# Designing a minibinder against HypA

Our target is the bacterial hydrogenase maturation factor HypA.

Target sequence: MRSSARWKRKIIMHEVSIALGMAEELMRIARDNQARKITHIKLKIGKMSGIVTDSLIFAFDAIKSDYPLLSSALISIEEVPLVFKCSQCGENFEEDNLSFSSCPECKSYSLKLVSGEEQHIENVEVEV

Starting binder sequence: QKIIINVKGIPLKPTVKTYRKAKKFLIKEIEENAKDEEDRKELEKMIAEFEEDFLRFLERELQ

Predicted complex (target, then binder):
Amino acid sequence: MRSSARWKRKIIMHEVSIALGMAEELMRIARDNQARKITHIKLKIGKMSGIVTDSLIFAFDAIKSDYPLLSSALISIEEVPLVFKCSQCGENFEEDNLSFSSCPECKSYSLKLVSGEEQHIENVEVEV
Amino acid sequence: QKIIINVKGIPLKPTVKTYRKAKKFLIKEIEENAKDEEDRKELEKMIAEFEEDFLRFLERELQ
């Protein structure tokens, strides 16, 4: 039985929406390549994407039985770190949270996001 | 035989279309899995909250 905790169900609804869109794209990919089934899906998901990765896997597992070519597909996720580049001194640095940060070298708030917003399918393994 | 298909970063983000499908899926979950009327009302309330939050997100994206 699913938890009735409000925040958990809210997160699952967001990830269900993403999982359904992913399933539609995966079915198109499989059909375009005349695949008999999809066996593995690799995703890149950044720290700043807003996606809770365990919830996405759970959501996909809940919906995939409705998609014949996905029923045995497994997801692996590459989590991409949040990296900023200081526009003033050029220093790249990784950040652990989304709080307002300054460059650790020069204290400038002039920062450019380098990575951490990724949320896409990287590749798909199929049986043909 | 297995092959790997490199897709050029197909995005994983909500749209109006996937939001509507998610709503239909969750309504079906309620119809099939709600234990009682109290559970049904709680689930419907959570769907309504999600819809409002998502519409506000879409409004920001369209400005």

Every structure and outcome we discuss is computed, and none has been measured.

## 1. Q1A+I5Q+F25S

We begin with Q1A+I5Q+F25S, which comes out behind the starting design in the prediction. Originally, I5 on the binder's strand rests against target I29, N33 and V126, while F25 on its first helix meets target V16 and I63. Polar replacements probably suit these largely greasy patches poorly, but the mutant cannot be placed reliably, and we cannot blame any one mutation. The starting design remains the current lead.

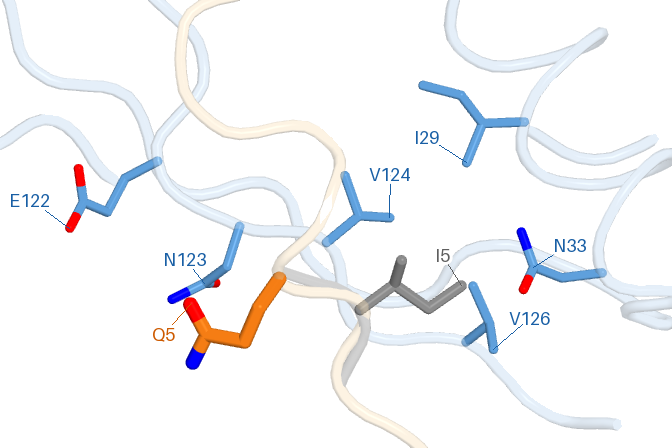
I5Q near target I29, N33 and V126, with the old side chain gray, the new one orange and target residues blue. Only one of the repeated predictions is pictured each time, with dashes for its possible hydrogen bonds; the text counts only contacts that most of the models share.

## 2. Y19S+F50Y

Next comes Y19S+F50Y, and it is superior by the score. Binder position 19 already hydrogen-bonds to target S17 through its backbone, and serine adds a bond from its small hydroxyl side chain. On the binder's second helix, Y50 keeps phenylalanine's contact with target M13 and also reaches H14. Either change could be responsible, and we carry both forward.

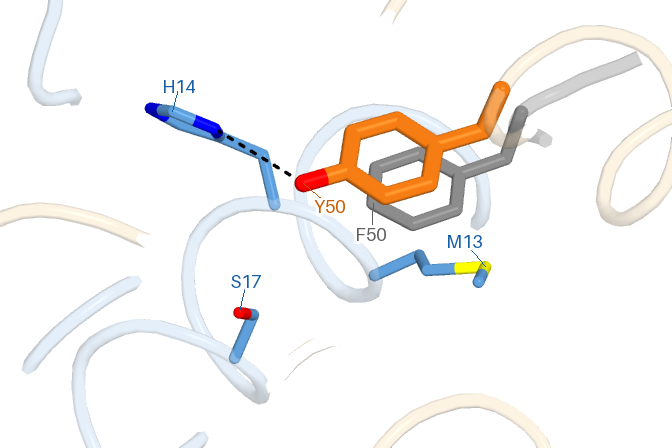
F50Y beside target M13, H14 and S17.

## 3. I3K+V7A+K28R

With I3K+V7A+K28R, the prediction is about level with the current lead. Binder K3 gives up side-chain contact with target V126, and the shorter A7 no longer reaches target I29, but both keep their backbone hydrogen bonds. Binder R28 only grazes target D66. The preserved backbone pairing may explain the tolerance, although opposing effects could also cancel. We keep none of these mutations.

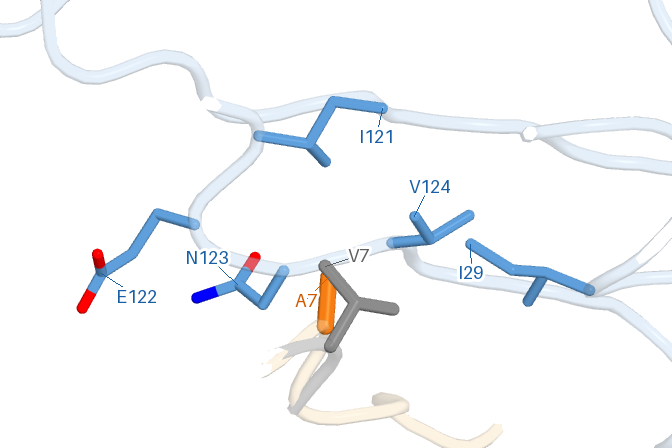
V7A with target I29, I121 and E122.

## 4. I4S+L12F

The mutant I4S+L12F is inferior by the score. Binder L12 sits among target I18, M22, L43 and I121, with its backbone hydrogen-bonded to target Q119. Phenylalanine reaches further into this hydrophobic pocket but loses those bonds, perhaps because the ring displaces the loop. Meanwhile, binder S4 trades packing against target N123 and E125 for a hydrogen bond to N123. Notice that touching more of a pocket does not guarantee a better design.

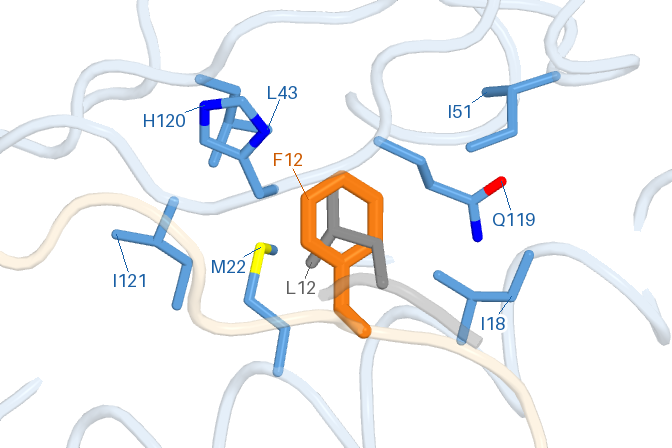
L12F among target I18, M22, L43, I51, Q119 and I121.

## 5. I3E+A22G+E42F

Now take I3E+A22G+E42F, which comes out far behind in the prediction. Binder E3 keeps its backbone bond but loses isoleucine's hydrophobic contacts with target V126 and V128. Binder A22 fits against target V16 and S17, whereas glycine only skims V16 and L20 and may also loosen the helix. Binder position 42 makes no lasting contact either way, so the other mutations are the likelier causes.

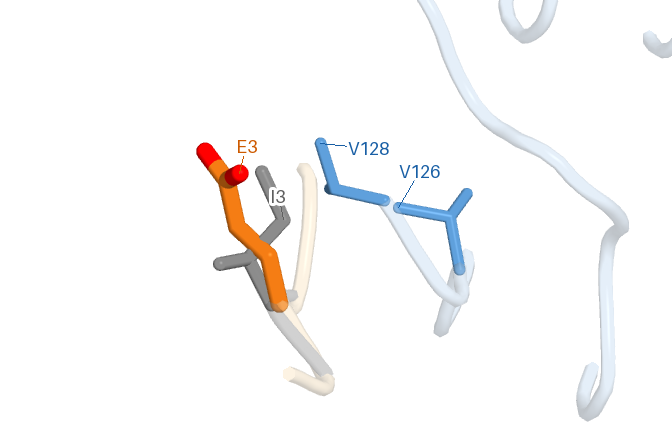
I3E next to target V126 and V128.

## 6. P14L+T15A

By the score, P14L+T15A is far inferior to the current lead. Binder P14 lies against target H14 and I18, while T15 only brushes target S17. Proline restricts the backbone, so it may shape the loop leading into the first helix. That remains an inference, because the mutations arrive together and the mutant has no dependable placement.

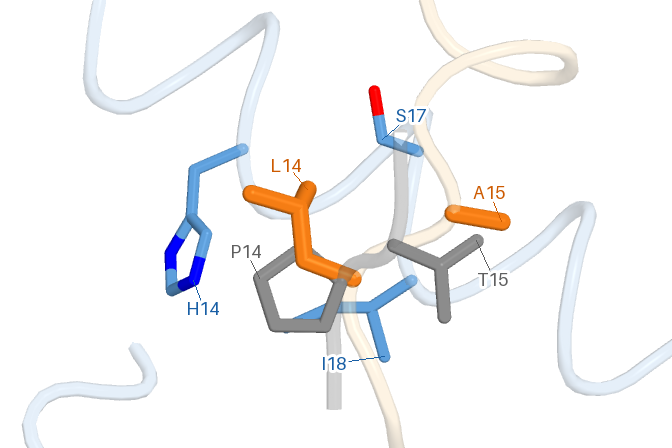
P14L+T15A near target H14, S17 and I18.

## 7. K13P+F25W

We turn to K13P+F25W, and the prediction puts it far behind. In the current lead, binder K13 has only glancing contact with target I18 and Q119, and F25 leans on target A62 and I63. Proline could distort the loop, or tryptophan could be too bulky for that patch. The modelled complex is too uncertain to tell us which.

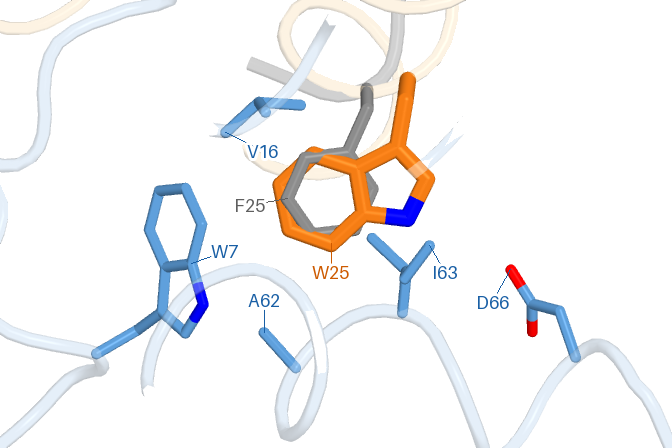
F25W with target W7, V16, A62, I63 and D66.

## 8. L12R+T18S

Our next mutant, L12R+T18S, is inferior by a wide margin in the score. Arginine brings a charge to the binder position that occupies the greasy pocket around target M22 and I121, and burying an unpaired charge is costly. Serine removes a methyl group from binder T18, which touches and hydrogen-bonds to target S17. The arginine looks the likelier problem, though no trustworthy arrangement emerges to confirm it.

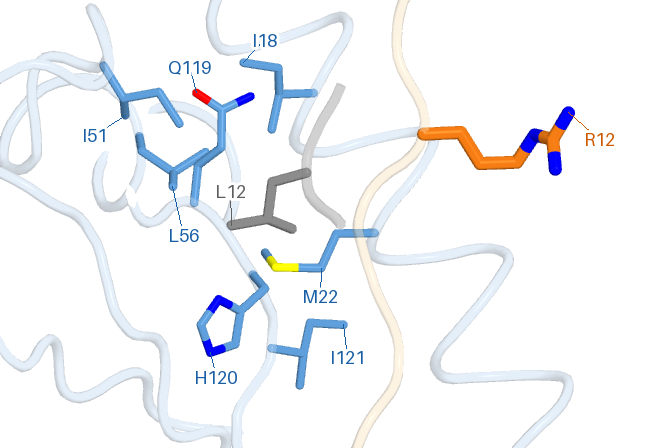
L12R laid onto the earlier design's pose, among target I18, M22, I51, L56 and I121.

## 9. I5L+M46N

For I5L+M46N, the score is essentially unchanged. Binder L5 retains target N33 and V126 and the backbone bond to V124, but loses I29. Binder N46 gives up methionine's contact with target R9, and the backbone bond between binder V7 and target E122 also disappears. The contacts do not explain why these losses cost so little. The current lead stays.

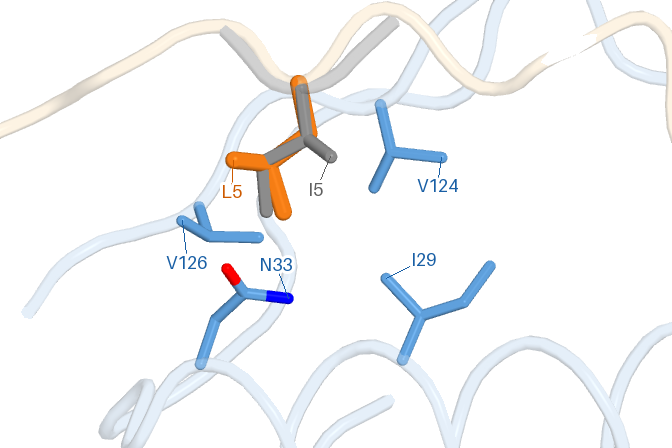
I5L beside target I29, N33, V124 and V126.

## 10. L12T+K21N+Y50T

The combination L12T+K21N+Y50T falls far behind in the prediction. Threonine is shorter and more polar than binder L12, so it probably underfills the pocket. Neutral asparagine cannot reproduce the salt bridge from binder K21 to target E24, and binder position 50 loses the ring that meets target M13 and H14. With the mutant's placement unresolved, all of these remain possible causes.

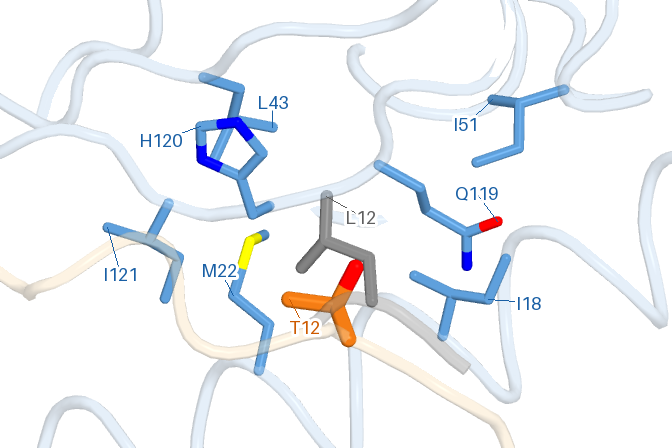
L12T among target I18, M22, L43 and I121.

## 11. I10V+K13R+K23L

Now consider I10V+K13R+K23L, which comes out ahead in the prediction. Binder V10 keeps target E25 and I121, including the backbone bond to I121, while letting go of I29. Binder R13 and L23 touch the target as lightly as their predecessors do.

The gains appear on the second helix: binder M46 meets target K8, Y50 hydrogen-bonds to the backbone of target I11, and F54 replaces Y50 against target M13. Binder D53, however, loses a salt bridge to target K10. This rearrangement may account for the advantage, which the local contacts do not explain. All three mutations join the current lead.

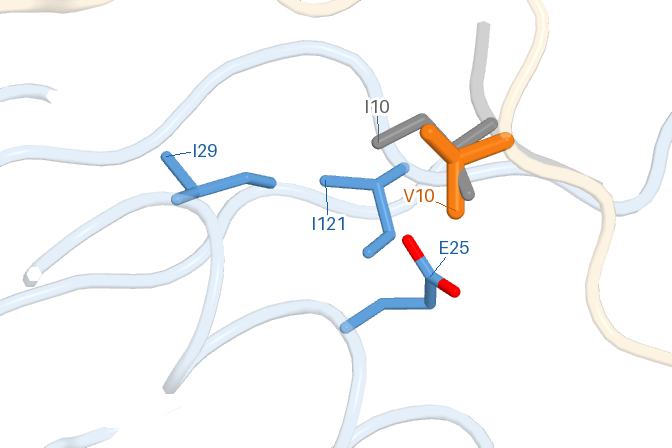
I10V with target E25, I29 and I121.

## 12. I5F+S19F+D53N

Against that lead, I5F+S19F+D53N is far inferior by the score. Binder F5 loses target I29, and nearby binder I3 loses its packing against target V126, suggesting that the ring fits awkwardly. Binder F19 forfeits serine's hydrogen bonds to target S17, and N53 loses a faint contact with target M13. The bond from binder Y50 to target I11 goes too, so the damage may be spread across the interface.

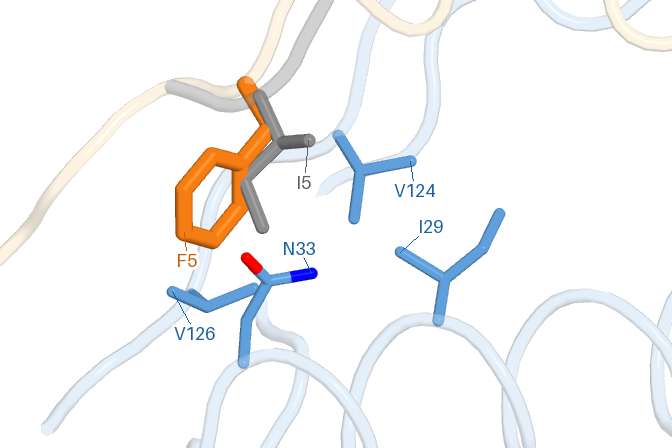
I5F near target I29, N33, V124 and V126.

## 13. I3K+A22G

Pairing two familiar mutations as I3K+A22G leaves the design behind in the prediction. Binder K3 keeps its backbone bond but no longer lies against target V126 or V128, and G22 again loses alanine's close fit with target V16 and S17. Both mutants containing A22G fare worse, while I3K also appears in a level one. That casts suspicion on glycine without isolating it.

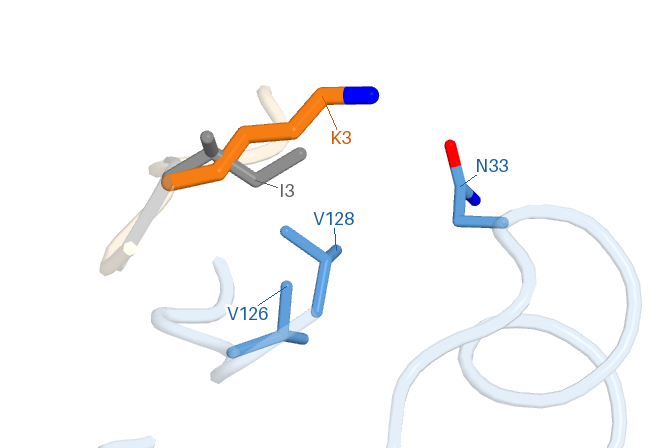
I3K beside target N33, V126 and V128.

## 14. V7A+L43W

Next we have V7A+L43W, which the score rates superior. Binder L43 has no stable target contact in the current lead, whereas tryptophan's broad ring reaches target W7 and K8. Binder A7 again loses target I29, while the binder's own K8 gains a backbone bond to target E122. Since V7A also appears in a level mutant, tryptophan is a tempting explanation, but the backgrounds differ. We carry both mutations forward.

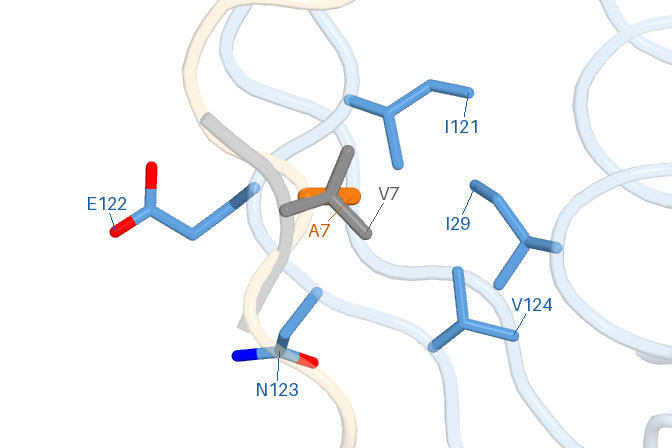
V7A alongside target I29, I121 and E122.

## 15. V10I+T18S+M46I

In the prediction, V10I+T18S+M46I comes out behind. Binder I10 regains target I29, and S18 still hydrogen-bonds to target S17. However, binder I46 loses methionine's contact with target K8, Y50 loses its bond to target I11, and F54 leaves target M13. These are the very contacts that arrived with mutant 11, so either position 10 or the branched side chain at 46 may influence how the second helix sits.

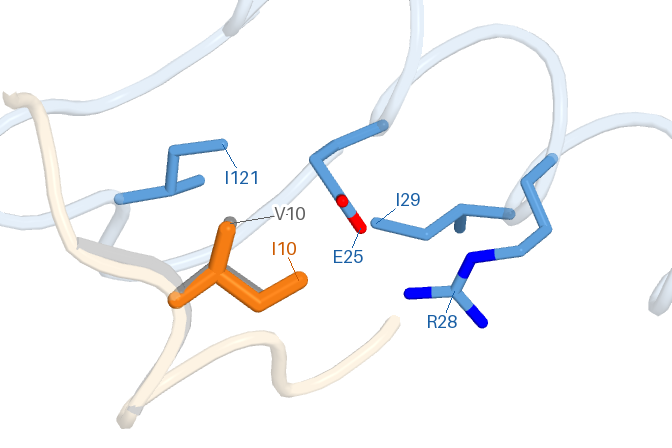
V10I near target E25, R28, I29 and I121.

## 16. T18Y+D53R

The mutant T18Y+D53R proves far inferior by the score. Binder T18 sits close against target S17, where a tyrosine ring may not fit. Binder D53 contacts target M13, and arginine both lengthens that side chain and reverses its charge. We have no reliable model of the new complex to separate these effects, and the current lead stands.

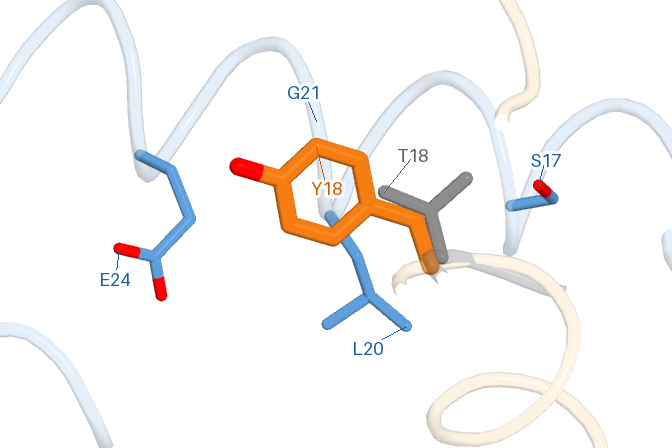
T18Y with target S17, L20, G21 and E24.

## What the predictions favor

Our best design is mutant 14, which carries I10V+K13R+K23L and Y19S+F50Y as well as V7A+L43W. It comes out far ahead of the start, with a confidently predicted interface.

Final binder sequence: QKIIINAKGVPLRPTVKTSRKALKFLIKEIEENAKDEEDRKEWEKMIAEYEEDFLRFLERELQ

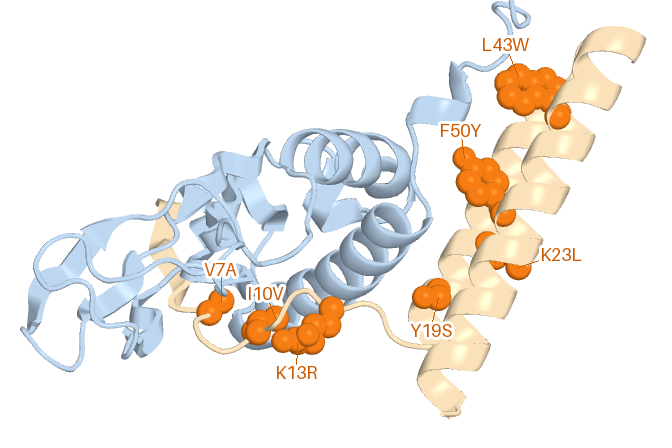
The whole final complex, with the target pale blue, the binder pale orange and side chains that differ from the start as orange spheres.

So what does this target want? The predictions favor a binder strand and loop whose backbone pairs with the target strand from Q119 to V128. Along that stretch, they favor aliphatic side chains at binder positions 3 and 5, accommodate alanine at 7 and valine at 10, and retain proline at 14. Binder L12 fills the hydrophobic pocket while keeping its backbone bonds, and every mutant replacing it falls behind.

On the binder's first helix, the favored pattern is small hydroxyl side chains at 18 and 19 for target S17, lysine at 21 for target E24, alanine at 22, and phenylalanine at 25 for target A62 and I63. On the second, it is W43, M46, Y50 and F54, large side chains that cover the target from W7 to M13.

Because the mutations always come in groups, our cautions are inferences. For predicted binding, avoid charged, polar or aromatic replacements at binder position 12, rings at 5, 18 or 19, glycine at 22, and a much smaller or larger side chain at 25.